The starting design was a 116-residue nanobody directed at an antibiotic biosynthesis monooxygenase, of which the sequence here may be a single domain.

Target sequence: MYAFTQDVPIDAAFYQRIIDGLGDDVPDGLISHLAFELPDGGLRYVDVWESEAHWDRFSEERLHPVVHPLLAELLGAAPPEPPRTELSAVDHWGATGRTRPVRAAGS

Starting binder: EVQLVESGGGLVQPGRSLTLSCAASGFISEFPFLGWYRQAPGKQRELVAAIMGSSTFYADSVKGRFTISRDNAKNSIYLQMNSLRPEDTALYYCAAANFSKMKIYWGQGTQVTVSS

Computed backbone of the complex, before any changes:
């Protein structure tokens, strides 16, 4: 399990342009994606993925091909994404039940 | 809408420092992206440094030598340029962008020439 938060300096309108570009297919290995408006502007993502490798593949193969052209159109460049803050999952509950995170226990 | 005016350019010797300033007519606090670009003769304009929310970006060619900063009270953006090299010679532009409108605003530019 790979979980993180990420604060991005975009608004919901720009986020929707990204979502429109990604299409309807749920990314392989995505467990949860939440996007929240912050009081002082920007968005906070809270993501949970089956693995960092699933995130890396999605980021490179699907997300960057959508985001980089939008940034290039607006800014003439695609600056690196803001830093992610990795989280250690303790527990996870969903509407269909509780899912215990995979731990590197005894492992 | 914002108007941006750069200043502080000039002719300097390699290894010296310059500080560029960008005065804005509108509130820079309303812009999630503030940046400095440069364009050398015959080349495309390139992003040199930016403030994006709480993050900063620097092009690899200037990292460790240039520092972008902002002063919301003075409504100004700065670029501190240290250890200048001849390849830093360019017209430098200040920019501010609005993501929701997909709009970027440019200054007129200030010339920096690094030559012995």
């Amino acid at each position: 399990m790979y979980a993180f938060t990420q604060d991005v300096p975009i608004d919901a309108a720009f986020y929707q342009r990204i979502i429109d570009g990604l299409g309807d297919d749920v990314p392989d290995g995505l467990i949860s994606h939440l996007a929240f408006e912050l009081p002082d502007g920007g968005l906070r993502y809270v993501d949970v993925w089956e693995s960092e490798a699933h995130w890396d593949r999605f980021s490179e193969e699907r997300l960057h091909p959508v985001v980089h052209p939008l940034l290039a159109e607006l800014l003439g460049a695609a600056p690196p994404e803001p830093p992610r803050t990795e989280l250690s999952a303790v527990d996870h509950w969903g509407a269909t039940g509780r899912t215990r995170p995979v731990r590197a226990a005894g492992s | 809408e914002v108007q941006l005016v750069e200043s502080g350019g000039g002719l300097v010797q390699p290894g010296r420092s310059l500080t560029l300033s960008c005065a804005a007519s509108g509130f820079i606090s309303e812009f999630p992206f503030l940046g400095w670009y440069r364009q050398a003769p015959g080349k495309q304009r390139e992003l040199v440094a930016a403030i994006m929310g709480s993050s900063t970006f620097y092009a690899d060619s200037v990292k460790g030598r240039f520092t972008i900063s902002r002063d919301n009270a003075k409504n100004s953006i700065y670029l501190q340029m240290n250890s200048l090299r001849p390849e830093d010679t360019a017209l430098y532009y200040c920019a501010a962008a609005n993501f929701s409108k997909m709009k970027i605003y440019w200054g007129q530019g200030t010339q920096v020439t690094v030559s012995s």

All structures and binding changes here were computed, not measured at the bench. Residues are numbered sequentially along each chain, not by an antibody scheme.

The binder sat against two helical stretches of the target and the neighbouring loops. Binder Phe33, Tyr37 and Ile104 gathered around target Leu75, whose backbone also formed a hydrogen bond with Tyr37. From the binder's CDR3 loop, Ala97, Phe99 and Met102 met target Leu74, and Ser100 hydrogen-bonded to target Asp11. Binder Leu47, Met52 and Phe57 lay along the target loop carrying Ala77, Pro79 and Pro80.

Each new design was made from the best one so far, called the baseline, and compared with it.

## Design 1: N98V, M102H

Given N98V and M102H, predicted binding dropped. Binder Met102 had lain against target Phe14, Arg17, Glu73 and Leu74. Histidine added a hydrogen bond to Arg17 but gave up Phe14, while binder positions 97 and 98 lost touch with target Leu74. The polar bond may have been poor compensation for nonpolar packing, although neither edit was tested alone.

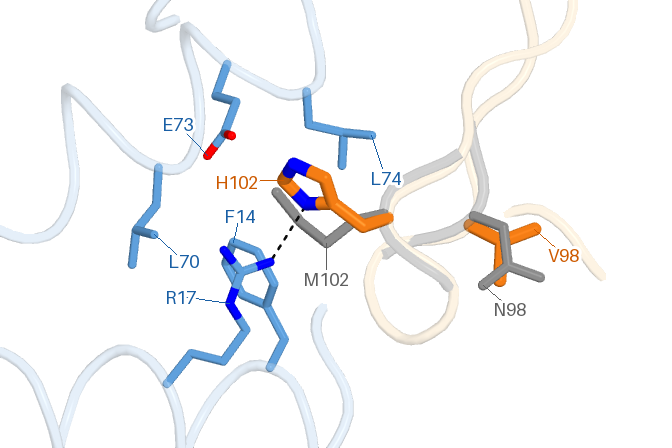
M102H and N98V near target Phe14, Arg17 and Leu74, with old side chains gray, new ones orange and target residues blue. Throughout, dashed lines are the polar contacts of just the one model drawn; the text counts only contacts that most of the models share.

## Design 2: F99L, M102Y

The predicted effect of F99L and M102Y was weaker binding. Binder Tyr102 kept methionine's partners and added hydrogen bonds to target Glu73 and the Leu70 backbone. Binder Leu99, however, reached target Ile10 in place of Phe14 and Leu74. Losing a ring that bridged both helices plausibly outweighed the new bonds.

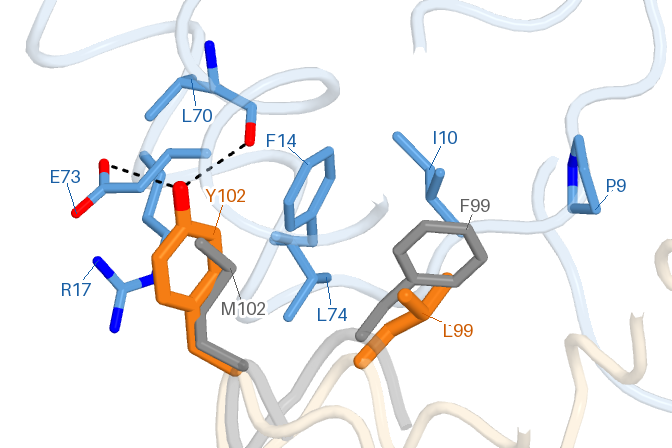
F99L and M102Y beside target Ile10, Phe14, Glu73 and Leu74.

## Design 3: P32V, F33M, S100H, M102V

Following P32V, F33M, S100H and M102V, the binder was expected to bind far more weakly. The replaced residues had contacted target Leu75, Asp11 and Phe14, among others. The variant could not be placed reliably on the target, so no new contacts were available to explain the loss.

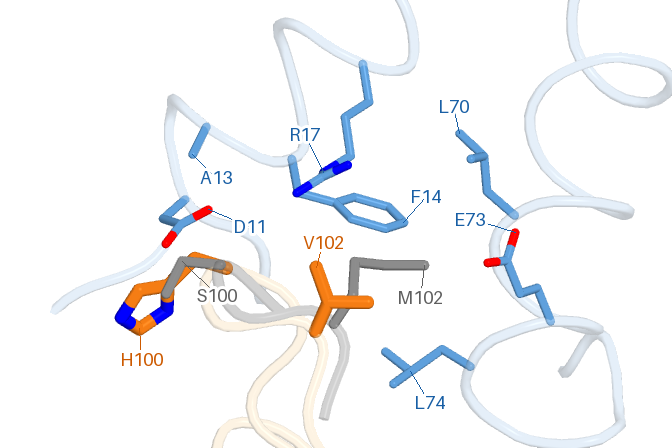
S100H and M102V, laid onto the baseline's pose, near target Asp11, Phe14 and Arg17.

## Design 4: S55F, T56L

The pair S55F and T56L was worth a look, because it improved predicted binding. In the binder's CDR2, Ser55 had only grazed target Pro82 and Pro83, whereas Phe55 rested against both. Aromatic rings pack well against proline, and position 56 made no lasting contact before or after, so S55F was the likelier contributor. Binder Pro32 also settled onto target Pro9, and binder Leu47 onto target Pro79. Both edits entered the baseline.

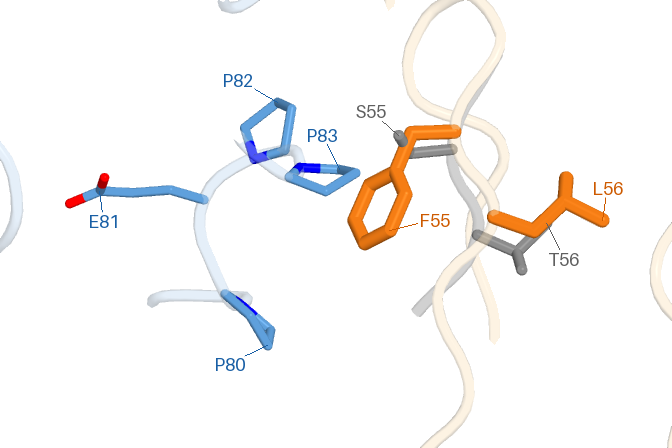
S55F and T56L beside target Pro80, Glu81, Pro82 and Pro83.

## Design 5: N98S, S100G

The computed outcome of N98S and S100G was a gain in binding. Binder Ser100 had hydrogen-bonded to target Asp11, and Gly100 did so through its backbone. Binder position 98 still only brushed target Leu74, while binder Phe99 gained target Leu71. The smaller residues may have let CDR3 settle more closely. Both edits were carried forward.

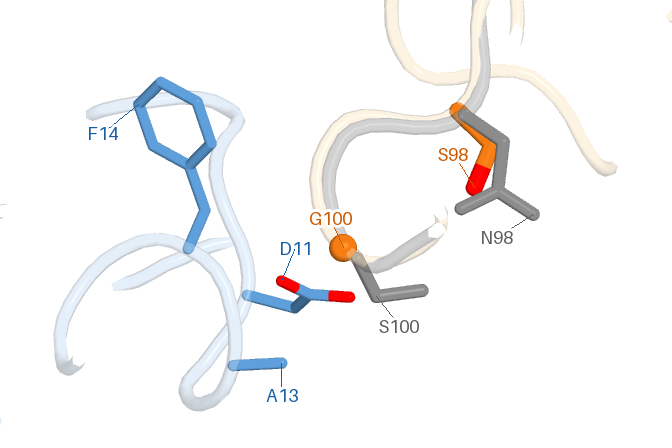
N98S and S100G with target Asp11, Ala13 and Phe14.

## Design 6: P32L, S98W, F99M, M102W

The P32L, S98W, F99M and M102W form was predicted to grip the target about as tightly as the baseline. Binder Leu32 reached beyond target Pro9 to Ile10, Asp11, Gly41 and Gly42, and binder Trp102 added target Leu70. Binder Met99 gained target Leu75 but surrendered Pro9, Ile10 and Leu71, while binder Trp98 found no steady partner. Gains and losses may have cancelled, and the edits were not kept.

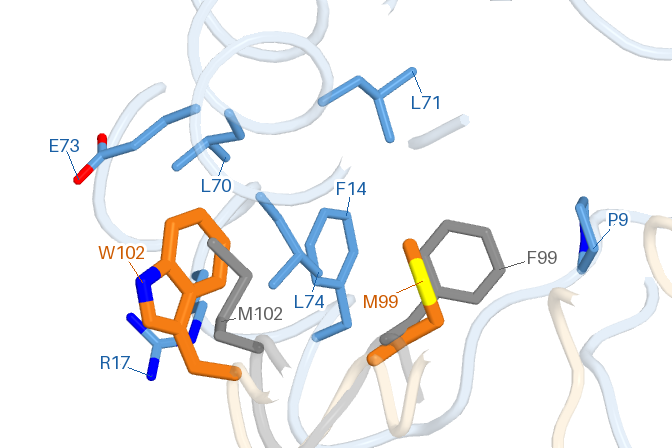
F99M and M102W among target Phe14, Leu70, Leu71 and Leu74.

## Design 7: M52I, F99S, G100R, K103N

Given M52I, F99S, G100R and K103N, modelled binding fell sharply. No dependable binding arrangement emerged, leaving the cause uncertain. One candidate was the small, polar serine at binder position 99, where phenylalanine had filled a hydrophobic site formed by target Pro9, Ile10, Phe14, Leu71 and Leu74.

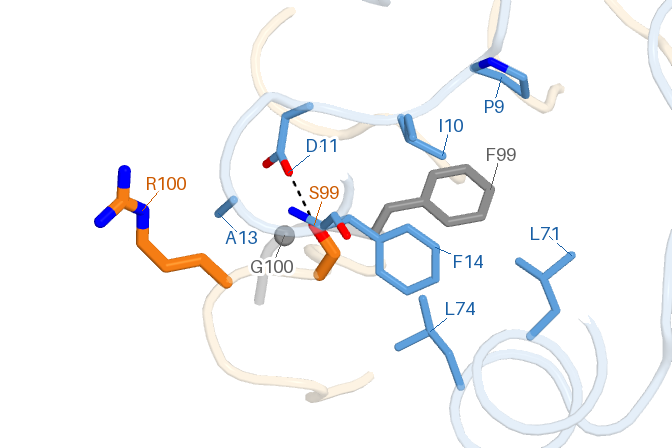
F99S and G100R with target Ile10, Asp11, Phe14 and Leu74.

## Design 8: G100L, I104V

The expected effect of G100L and I104V was much weaker binding. Binder Leu100 kept the backbone bond to target Asp11, while the shorter Val104 met target Leu74 instead of Leu75. Farther away, binder Leu47 and Phe57 both lost target Pro79, and Leu47 also lost target Ala77. Changes in CDR3 thus seemed to disturb the seating of the wider interface.

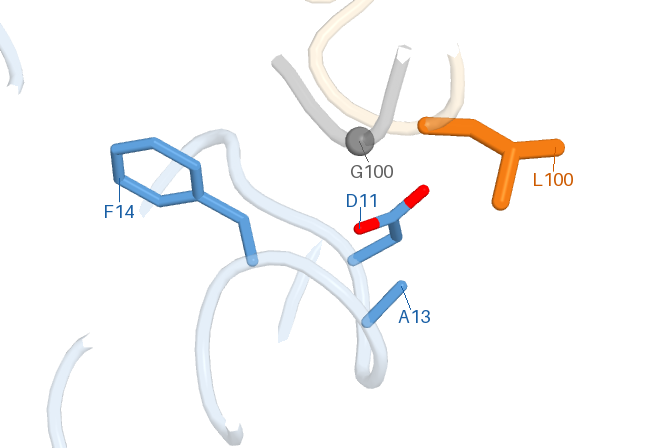
G100L beside target Asp11, Ala13 and Phe14.

## Design 9: P32M, A97L

Following P32M and A97L, the binder was predicted to bind far more weakly. Both larger side chains gained target partners: Gly41 and Gly42 for Met32, and Leu75 for Leu97. Yet binder Leu47 slid from target Ala77 and Pro79 to Pro80, and binder Met52 lost Pro79. Extra bulk may have bought local contact at the expense of overall fit.

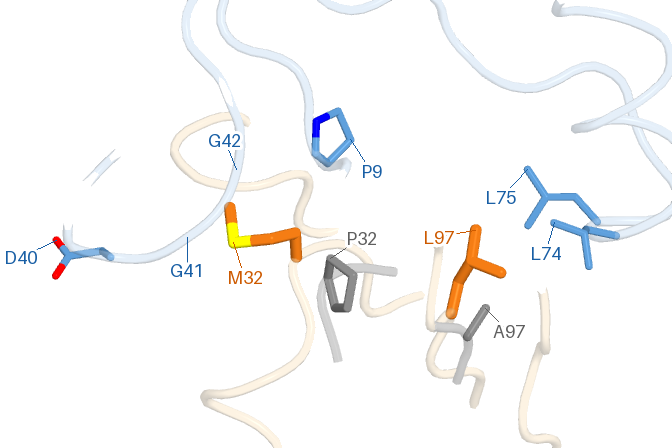
P32M and A97L with target Pro9, Gly41, Leu74 and Leu75.

## Design 10: F33W, G100E

The pair F33W and G100E deserved attention, because it severely impaired predicted binding. Binder Trp33 spread beyond target Leu75 to Pro9 and Pro79, and the whole binder shifted. Binder Glu100 lost the backbone bond to target Asp11. The larger ring, repulsion between the two acidic side chains, or both could have been responsible.

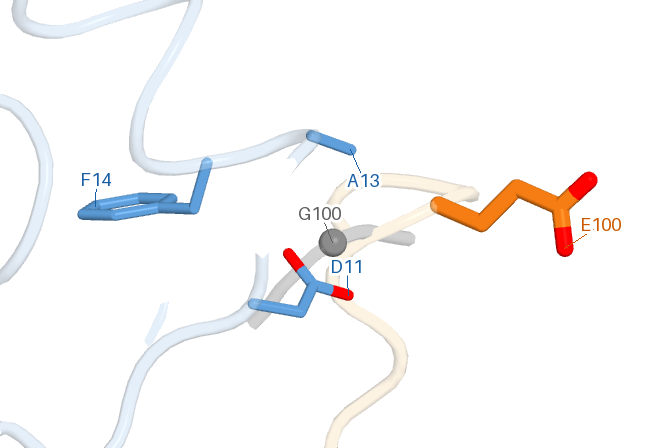
G100E near target Asp11, Ala13 and Phe14.

## Design 11: F33L, S98V

The modelled outcome of F33L and S98V was a large loss of binding. Binder Leu33 still met target Leu75, and binder Val98 only skimmed target Asp11. However, binder Leu47, Ala97 and Ile104 lost target Ala77, Leu74 and Leu75, respectively. The Phe33 ring may have supported its neighbours' packing, or the branched valine may have distorted CDR3.

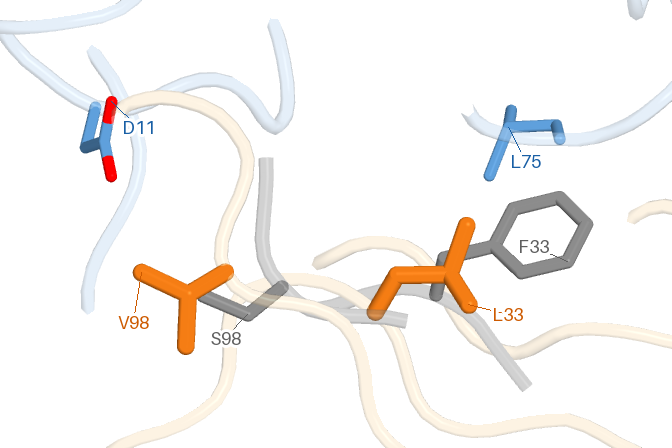
F33L and S98V with target Asp11 and Leu75.

## Design 12: P32L, G53Y, F57L, I104V

The P32L, G53Y, F57L and I104V form was expected to grip the target far less tightly. Binder Leu32 and Tyr53 made new contacts around target Gly41, and binder Leu57 retained target Pro79 and Pro80. As in design 8, binder Val104 traded target Leu75 for Leu74, and binder Leu47 lost target Pro79. The repetition cast suspicion on I104V without isolating it.

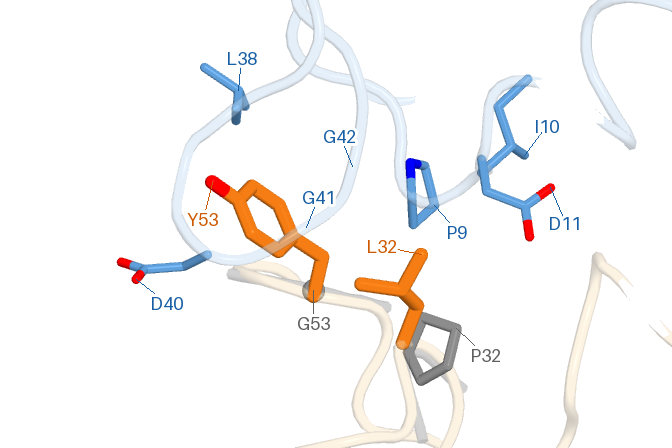
P32L and G53Y near target Pro9, Leu38, Gly41 and Gly42.

## Design 13: A97Y, I104F

Given A97Y and I104F, computed binding dropped steeply. Binder Ala97 and Ile104 had rested against target Leu74 and Leu75. Two aromatic rings may have overcrowded this spot, but the variant's position was too uncertain to show it.

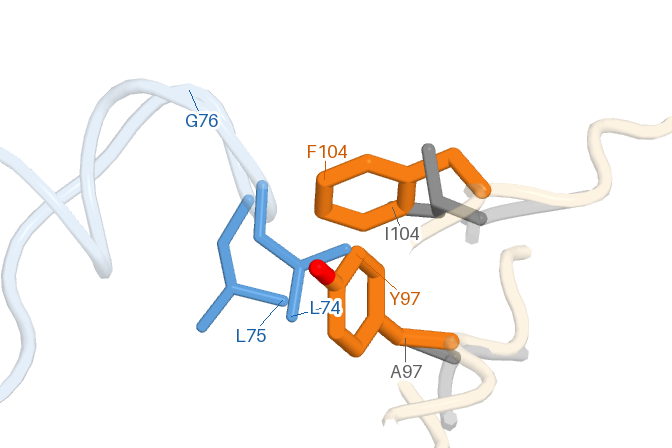
A97Y and I104F, laid onto the baseline's pose, beside target Leu74, Leu75 and Gly76.

## Design 14: P32N, F57Y, S98V, G100S

The predicted effect of P32N, F57Y, S98V and G100S was weaker binding. Binder Ser100 hydrogen-bonded to target Asp11 and, through its backbone, Arg17. Against that, binder Asn32 only grazed target Pro9, binder Tyr57 lost target Pro79, and binder Val98 had no stable contact. Looser packing on the prolines may have outweighed the polar gain.

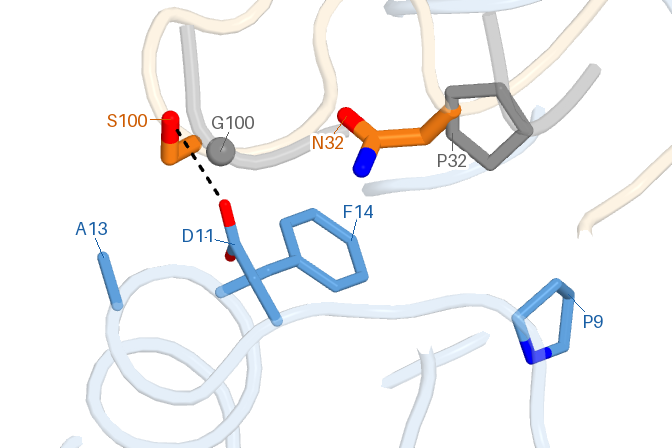
P32N and G100S with target Pro9, Asp11 and Phe14.

## Design 15: F31Y, P32N, S54D, F57Y

Following F31Y, P32N, S54D and F57Y, the binder was predicted to bind more strongly. Binder Asn32 kept the packing against target Pro9 and added a hydrogen bond to its backbone, which proline could not donate. Binder Tyr57 held both target Pro79 and Pro80, while binder Tyr31 and Asp54 made no lasting contact. The new bond plausibly helped, but design 14 carried Asn32 without forming it, so the accompanying edits appeared to matter. All four edits joined the baseline.

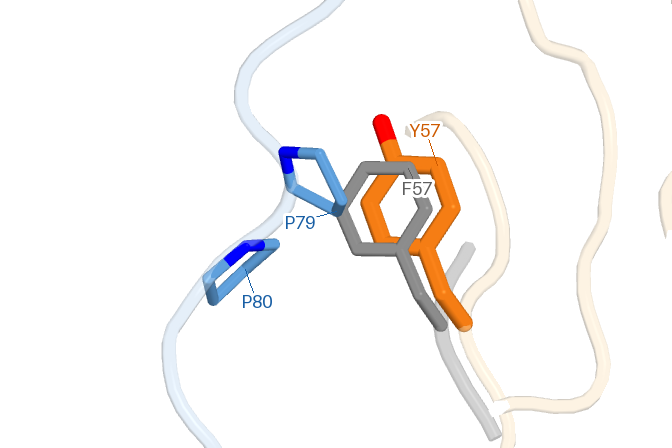
F57Y beside target Pro79 and Pro80.

## Design 16: F33S, K101E

The pair F33S and K101E was instructive, because it greatly weakened modelled binding. Binder Ser33 scarcely reached target Leu75, and the adjacent Asn32 lost its hold on target Pro9. Binder Glu101 made only glancing contact with target Arg17, despite their opposite charges. Removal of the nonpolar ring was the likelier cause.

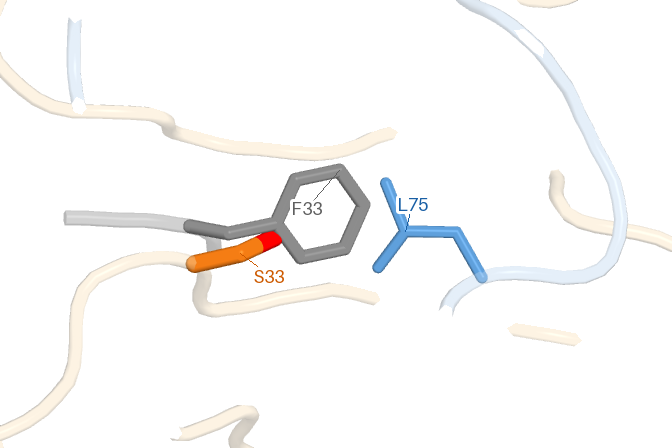
F33S beside target Leu75.

## Design 17: N32R, F33I

The computed outcome of N32R and F33I was a large loss of binding. Binder Arg32 reached target Gly41 but forfeited the bond to the Pro9 backbone. Binder Ile33 met target Pro9 instead of Leu75, which also lost binder Ile104. Uncovering that leucine probably contributed to the decline.

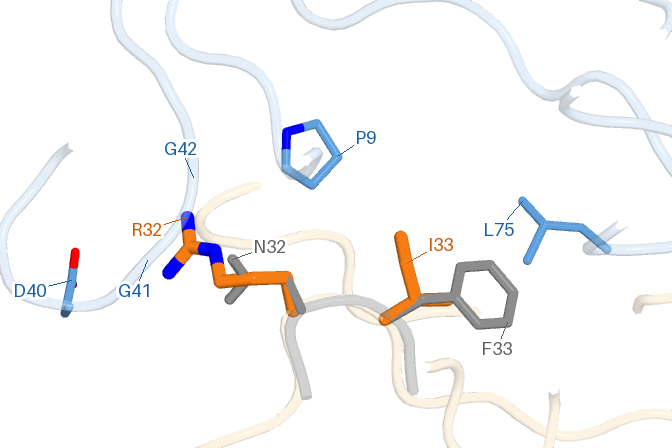
N32R and F33I with target Pro9, Gly41 and Leu75.

## The final design and its lessons

The best was design 15, predicted to bind far better than the start and with a confidently modelled interface. It carried F31Y, P32N, S54D, S55F, T56L, F57Y, N98S and S100G.

Final binder: EVQLVESGGGLVQPGRSLTLSCAASGFISEYNFLGWYRQAPGKQRELVAAIMGDFLYYADSVKGRFTISRDNAKNSIYLQMNSLRPEDTALYYCAAASFGKMKIYWGQGTQVTVSS

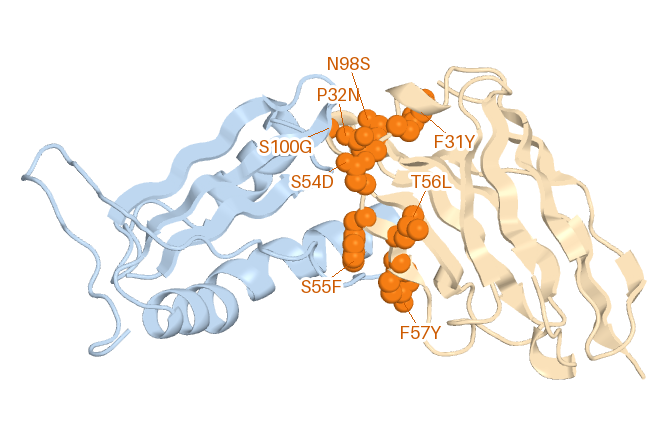
The final complex, with the target pale blue, the binder pale orange and side chains that differ from the start as orange spheres.

The predictions favored a closely fitted hydrophobic core on the target's helices. Binder Phe33, Tyr37 and Ile104 enclosed target Leu75, the small binder Ala97 sat against target Leu74, and binder Phe99 and Met102 bridged target Phe14 and Leu74. Every design that altered position 33, 97 or 104 fared far worse, although always with other edits present. At positions 99 and 102, only the design with large, nonpolar replacements at both held level.

Around that core, the predictions favored aromatic rings at binder positions 55 and 57 against the target's proline-rich loop, supported by binder Leu47 and Met52. They also favored an asparagine at 32 that could bond to the backbone of target Pro9, a small serine at 98, and a glycine at 100 offering its backbone to target Asp11 and Arg17. They disfavored designs with bulky or charged residues at 100, valine at 98, or new contacts gained while loosening the hold on target Leu75 and Pro79.